Q: The target is a DUF2190 family protein: MAKNYAQDGKTIPLVNSGATDIQSGDPVVVGKLIAVAITDIPAGDTGDGFTEGVFLLPKVSADAVTAGAQVYLKDGKIQTDETDAVAAGIAWEDAPANTTVVEVKINV

The starting minibinder is: SAYEREIRELLREMDRWYRENRHRLPKSRRKAFAKLVRERRKRFERIARENPGLSARKIFRAAIGFIEAEFFQ

Modelled complex:
């Protein structure tokens, strides 16, 4: 292992500086990447988030998503439109319109 | 309905999975494990009921995989 190795990078601290609680499984923006909260994180608390993996994340209901599509996070939900959103990763399965979740391989 | 029965069966499967796996952890981690299992159980139930057009077993496996990523990797 290299002398400057710190960690695998599979999780990142999440400081909830907002006014509302973050719930377990919520996607959270961290700069140019997203993290998935591991546990509930009350307002003012610090928790941890996953930075790798495939997660079932909230989706804009109206959006139909096909497996392999690039998807984006905005306002706590996955969407197909990149405008004012953070790249979340790649859709891992189809998610038809009028469903509320989509599998995403995050930060890829 | 058949879908509601499937959800209840999966909830029982999650409870069995919890009982079978809690002893893999040192005592110091078991409270955190139980907390996460309760949170993911509640989330599984809500998401499955919101999405009858999706596979409840897939939603269930996502919940289990989430817990496994935190505690067993």
């Amino acid at each position: 292992m290299a002398k400057n190795y710190a960690q695998d990078g599979k999780t990142i601290p999440l400081v909830n500086s907002g006014a509302t609680d973050i719930q377990s499984g919520d996607p959270v923006v961290v700069g140019k990447l997203i993290a998935v909260a591991i546990t509930d994180i009350p307002a003012g608390d610090t928790g941890d988030g996953f930075t790798e993996g495939v997660f079932l994340l909230p989706k804009v209901s109206a959006d139909a998503v096909t497996a392999g599509a690039q998807v984006y996070l905005k306002d706590g939900k996955i969407q197909t439109d990149e405008t004012d959103a953070v790249a979340a990763g790649i859709a891992w399965e189809d998610a038809p319109a009028n469903t509320t979740v989509v599998e995403v391989k995050i930060n890829v | 309905s058949a879908y509601e029965r499937e959800i209840r069966e999966l909830l029982r499967e999650m409870d069995r999975w919890y009982r079978e796996n809690r002893h893999r952890l040192p005592k110091s981690r078991r409270k955190a494990f139980a907390k996460l299992v309760r949170e993911r159980r509640k989330r599984f139930e809500r998401i499955a009921r919101e999405n009858p057009g999706l596979s409840a077993r897939k939603i269930f496996r996502a919940a289990i995989g989430f817990i496994e990523a935190e505690f067993f990797q």

Where do they meet?

A: Binder helices 2 and 3 and their connecting loop cover target strands bearing Gly25, Val36, Phe50, Phe55, Leu56 and Val101. Target loops add Ser24, Ile38, Asp40, Glu93, Thr99 and Thr100. All structures and binding effects here are computed, not measured. Each variant changes the best binder so far, called the template.

Q: Binder Glu50 in helix 2 hydrogen-bonds to target Thr100, and Phe66 in helix 3 nestles against target Gly25, Val36, Ile38, Phe50 and Phe55. Is Glu50→Arg with Phe66→Ile likely to harm binding?

A: Yes, it is predicted to be harmful. No reliable pose emerges, but isoleucine may fill that hydrophobic patch less well.

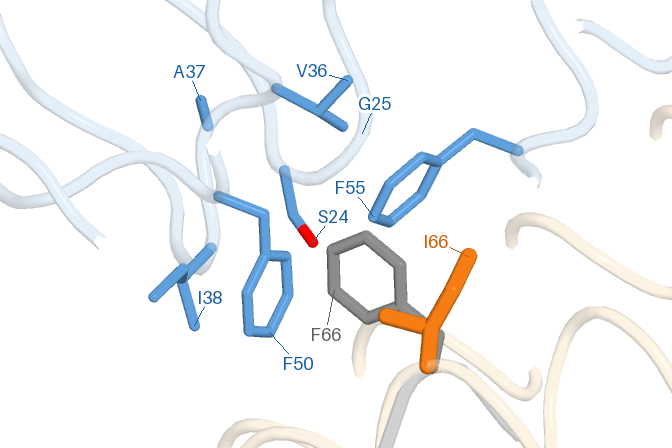
Phe66→Ile is overlaid on the template's pose, old side chain gray and new orange, with target residues including Val36, Phe50 and Phe55 blue. Here and below, any dashes link polar atoms that lie close in one sampled model; the discussion ignores those that don't recur across predictions.

Q: Lys35 in helix 2 grazes target Thr39 and Asp40, while Ala69 in helix 3 touches target Phe50. Would Lys35→Tyr with Ala69→Val bind better or worse?

A: Worse; predicted binding drops. The binder's placement is uncertain, so contacts cannot explain why.

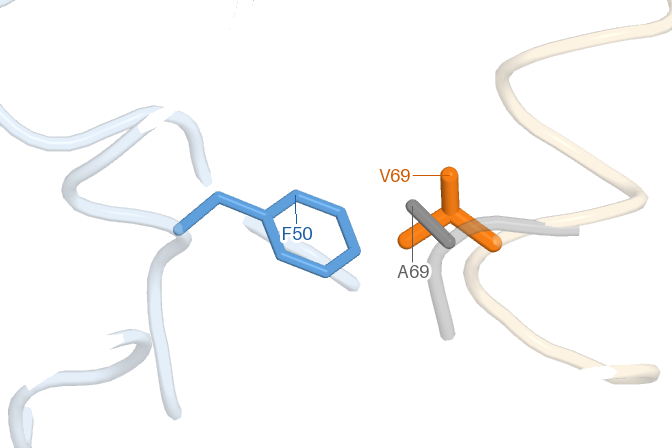
Ala69→Val is shown beside target Phe50.

Q: In helix 2, Leu36 rests on target Ile38, and Ile47 on target Val101. Could Leu36→Tyr with Ile47→Thr tighten the hold?

A: No, the modelled hold is far looser, with no dependable pose. Tyrosine may crowd one hydrophobic contact, or polar threonine may weaken the other.

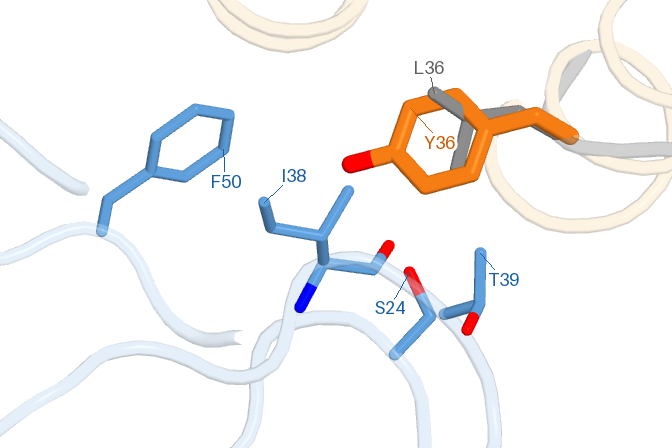
Leu36→Tyr is overlaid on the template's pose near target Ile38 and Thr39.

Q: Arg40 in helix 2 hydrogen-bonds to target Ser24, and Ile59 in helix 3 meets target Leu56. Does Arg40→Thr with Ile59→Leu at least match the template?

A: No, it is predicted to fall short. Without a clear pose, neither change can be singled out.

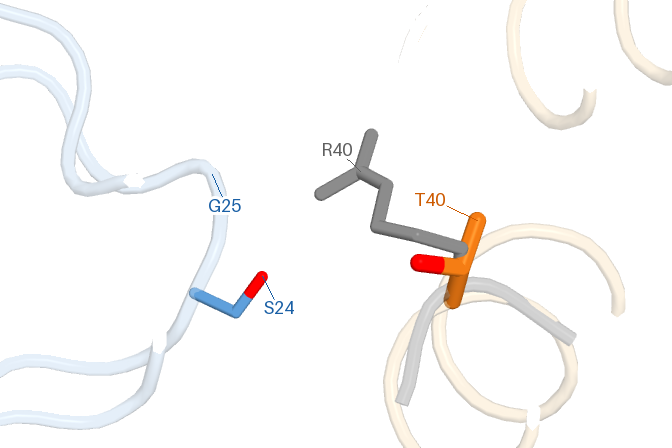
Arg40→Thr appears with target Ser24 and Gly25.

Q: Arg43 in helix 2 hydrogen-bonds to the target backbone at Ser24 and Gly25 and pairs with target Asp26. What's the likely effect of Arg43→Leu with Arg40→Tyr?

A: A large predicted loss. The geometry is unresolved, but leucine's side chain cannot make those polar links, which may contribute.

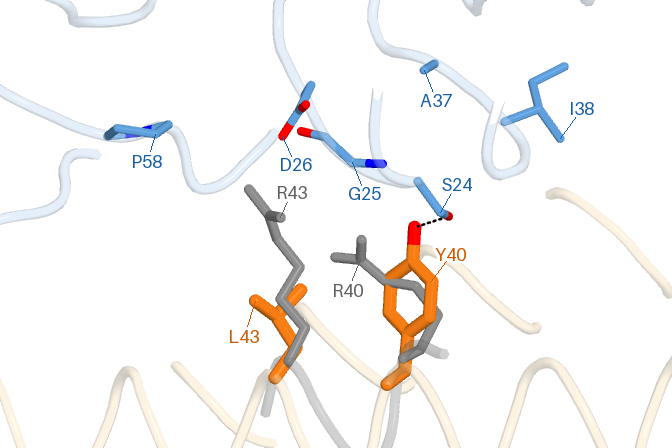
Arg43→Leu and Arg40→Tyr are shown near target Ser24, Gly25 and Asp26.

Q: Asn51 in the binder's loop hydrogen-bonds to target Thr100, both side chain and backbone. Is Asn51→His with Arg40→Ala likely to hurt?

A: Yes, it is predicted to hurt badly. No trustworthy pose results; hydrogen bonds to both target Ser24 and Thr100 may suffer.

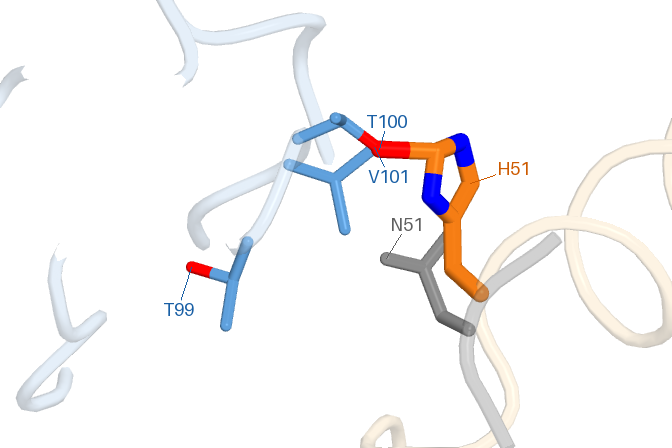
Asn51→His appears beside target Thr99, Thr100 and Val101.

Q: Lys31 in helix 2 has no lasting target contact, and Glu70 in helix 3 leans on target Ile38. If I order Lys31→Arg with Glu70→Tyr, should I expect better or worse binding?

A: Neither; it is predicted to be about the same, so the template stays. Arg31 remains unengaged, Tyr70 touches target Ile38 and Phe50, and binder Glu39 reaches target Thr39. The extra contacts bring no evident benefit.

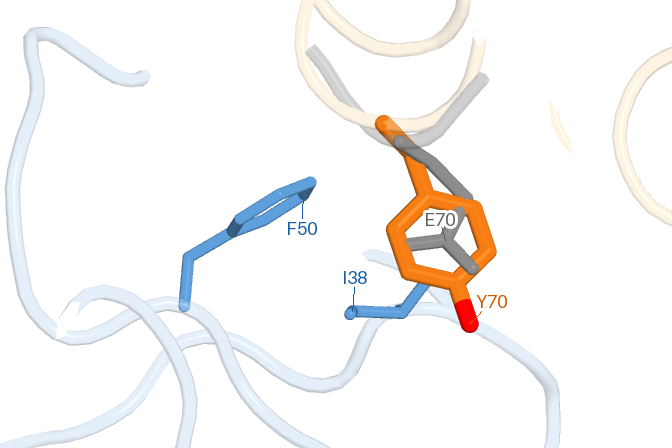
Glu70→Tyr is shown with target Ile38 and Phe50.

Q: Binder Leu36 and Glu70 both touch target Ile38. Could Leu36→Met with Glu70→Leu give a tighter hold?

A: No, a looser one is predicted. The pose is in doubt, leaving the cause open.

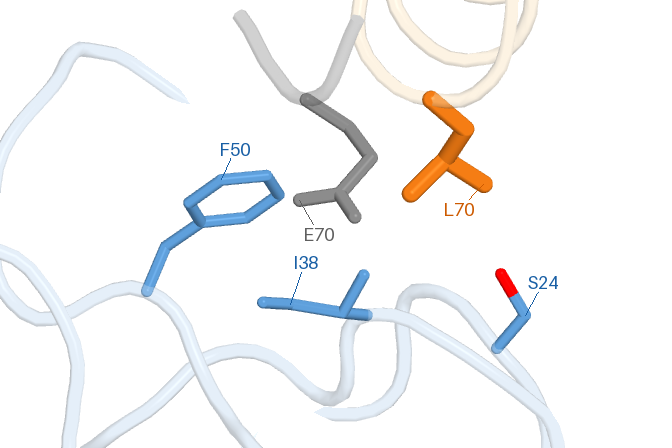
Glu70→Leu appears near target Ser24, Ile38 and Phe50.

Q: Glu39 in helix 2 touches target Ser24 and lies near the like-charged target Asp40. Is Glu39→Tyr, with Ala69→Tyr beside target Phe50, at least as good as the template?

A: No, its computed binding falls short. Two bulky rings may be hard to accommodate, though there is no firm pose to check.

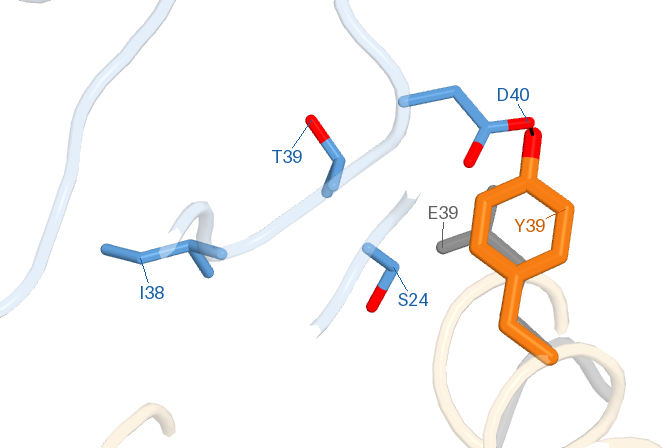
Glu39→Tyr is shown near target Ser24, Thr39 and Asp40.

Q: Lys58 in helix 3 forms a salt bridge with target Glu93. What's the likely effect of Lys58→Arg, with Glu70→His beside target Ile38?

A: A predicted gain, and this becomes the template. Arg58 bridges both target Glu93 and Glu103, while His70 still touches Ile38. Binder Arg43 gains a bond to the target's Leu56 backbone, though it and Arg40 lose some contacts around target Ser24. Arginine's broad charged tip plausibly suits the paired acids, but His70 may also contribute.

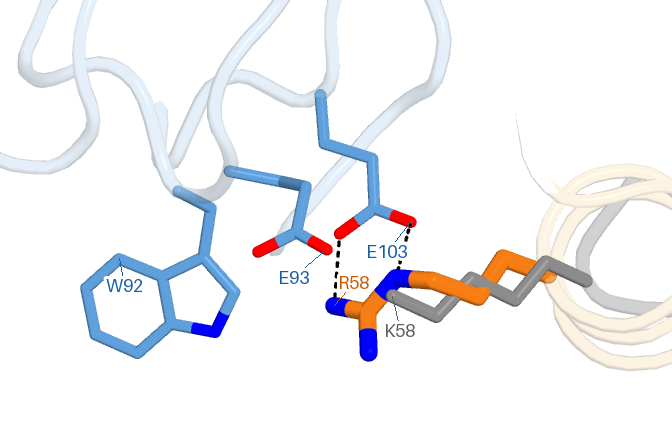
Lys58→Arg appears with target Trp92, Glu93 and Glu103.

Q: Leu54 in the binder's loop touches target Thr99, and Phe66 covers the hydrophobic patch. Is Leu54→Phe with Phe66→Met likely to be harmful?

A: Yes, severely so in the prediction, which finds no convincing pose. Flexible methionine may be a poor substitute for the ring, or position 54 may be crowded.

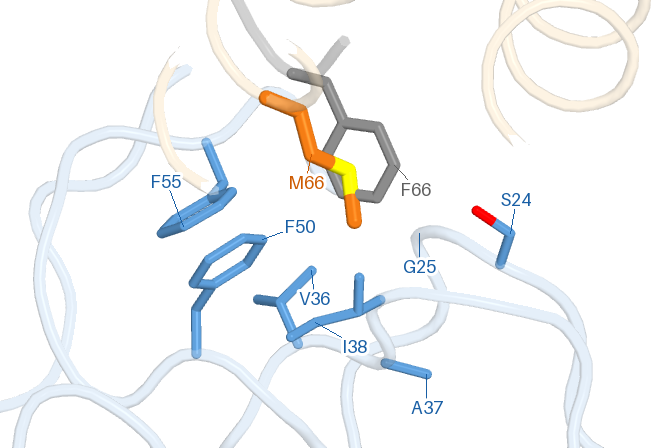
Phe66→Met is shown among target Val36, Ile38, Phe50 and Phe55.

Q: Binder Glu39 still sits near target Asp40, and Ala62 in helix 3 touches target Leu56. Does Glu39→Gln with Ala62→His bind better or worse?

A: Better; predicted binding improves, and both changes are kept. Gln39 touches target Ser24 and hydrogen-bonds to Asp40. His62 lies against target Val54 and Leu56 and hydrogen-bonds to Glu103, although binder Arg58 loses its bridge to target Glu93. Relieving repulsion and filling space may both help.

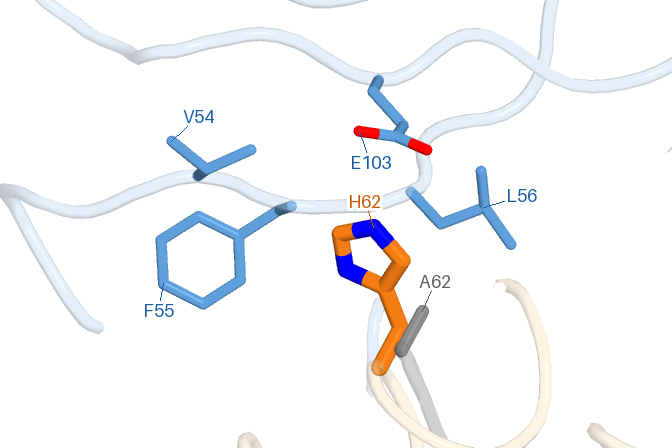
Ala62→His appears with target Val54, Leu56 and Glu103.

Q: Binder Arg40 hydrogen-bonds to target Ser24, and binder Glu50 to target Thr100. Could Arg40→Asp with Glu50→Asp tighten the hold?

A: No, the modelled hold loosens. The binder's Asp40 makes no stable contact, its Asp50 only brushes target Thr100, and its Phe66 loses target Val36. The aspartates may be too short.

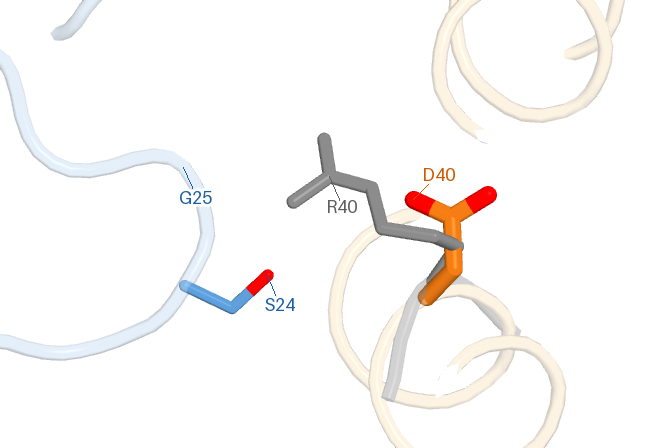
Arg40→Asp is shown near target Ser24 and Gly25.

Q: The template thus retains Arg40 on target Ser24 and Ala69 on target Phe50. I need something at least as good. Does Arg40→Gln with Ala69→Lys clear that bar?

A: Yes, it is predicted to surpass it by far, and becomes the template. Gln40 keeps one hydrogen bond to target Ser24, and Lys69 lies across target Phe50 and Phe55. Binder Gln39 gains a bond to the target's Asp40 backbone, and Arg58 regains target Glu93. Lysine's hydrocarbon stem probably suits the rings, though either change could drive the gain.

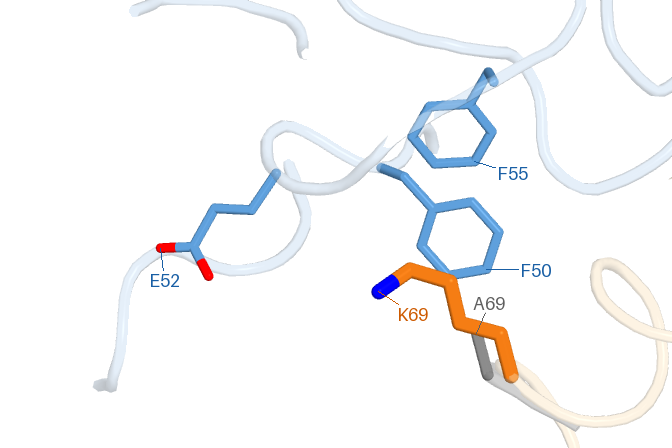
Ala69→Lys appears beside target Phe50, Glu52 and Phe55.

Q: Binder Phe66 and Lys69 now share those two rings. What's the likely effect of Phe66→Lys with Lys69→Arg?

A: A large predicted loss. The binder shifts: Lys66 trades the hydrophobic patch for a hydrogen bond to the target's Ser24 backbone, Arg69 touches only target Phe50, and Gln39 loses contacts. A charged tip probably fits poorly where the ring sat.

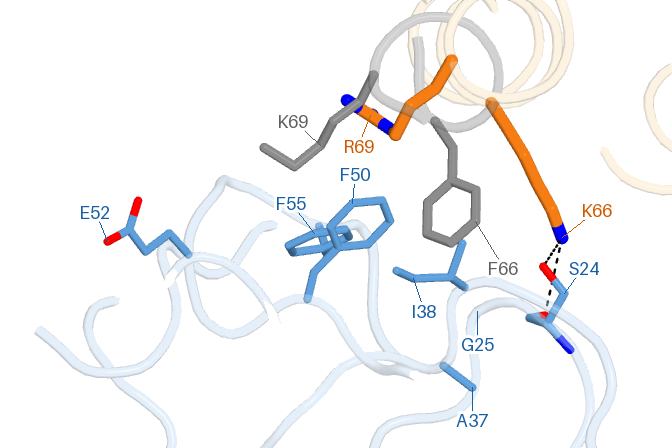
Phe66→Lys and Lys69→Arg are shown with target Ser24, Phe50 and Phe55.

Q: Binder Ile47 still meets target Val101, and Phe66 the hydrophobic patch. Is Ile47→Leu with Phe66→Leu likely to do harm?

A: Yes, predicted binding falls steeply. Leu47 loses steady contact, Leu66 reaches only target Phe50, and hydrogen bonding to target Thr100 dwindles. Shape seems to matter as well as hydrophobicity.

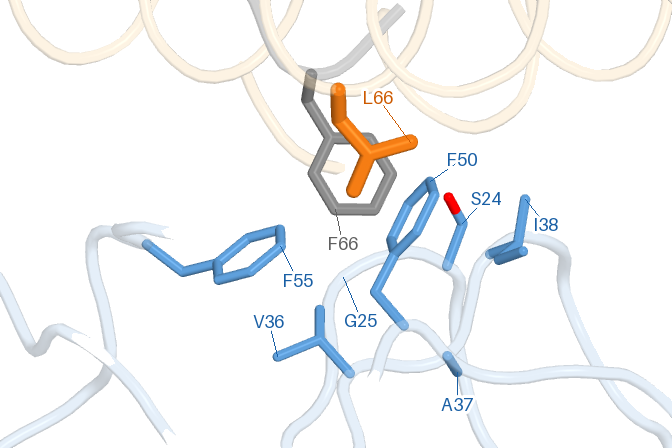
Phe66→Leu appears among target Val36, Ile38, Phe50 and Phe55.

Q: Which design comes out best?

A: The one carrying Glu39→Gln, Arg40→Gln, Lys58→Arg, Ala62→His, Ala69→Lys and Glu70→His. Its interface is confidently modelled, and its predicted binding is far better than the starting design's.

Its sequence is: SAYEREIRELLREMDRWYRENRHRLPKSRRKAFAKLVRQQRKRFERIARENPGLSARRIFRHAIGFIEKHFFQ

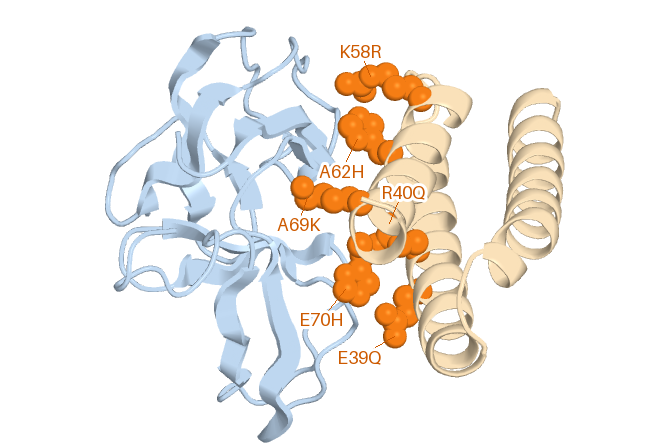
The final complex shows the target pale blue and the binder pale orange, with side chains that differ from the start as orange spheres.

Q: What does this target want from a binder?

A: The predictions favor phenylalanine at binder position 66, covering target Gly25, Val36, Ile38, Phe50 and Phe55, with Lys69 and His70 alongside. Binder Ile47 and Ile59 add hydrophobic contact with target Val101 and Leu56.

Around that core they favor polar side chains with reach: Arg58 and His62 toward the target's Glu93 and Glu103 pair, and neutral Gln39 and Gln40 near target Asp40 and Ser24. The best design also keeps Arg43 bonded to the target backbone, and Glu50 and Asn51 to target Thr100.

They disfavor variants with aliphatic or charged replacements for binder Phe66, aspartates at 40 and 50, or substitutions at Leu36, Arg43, Ile47 or Asn51. Because the changes come in pairs, each single-position preference remains an inference.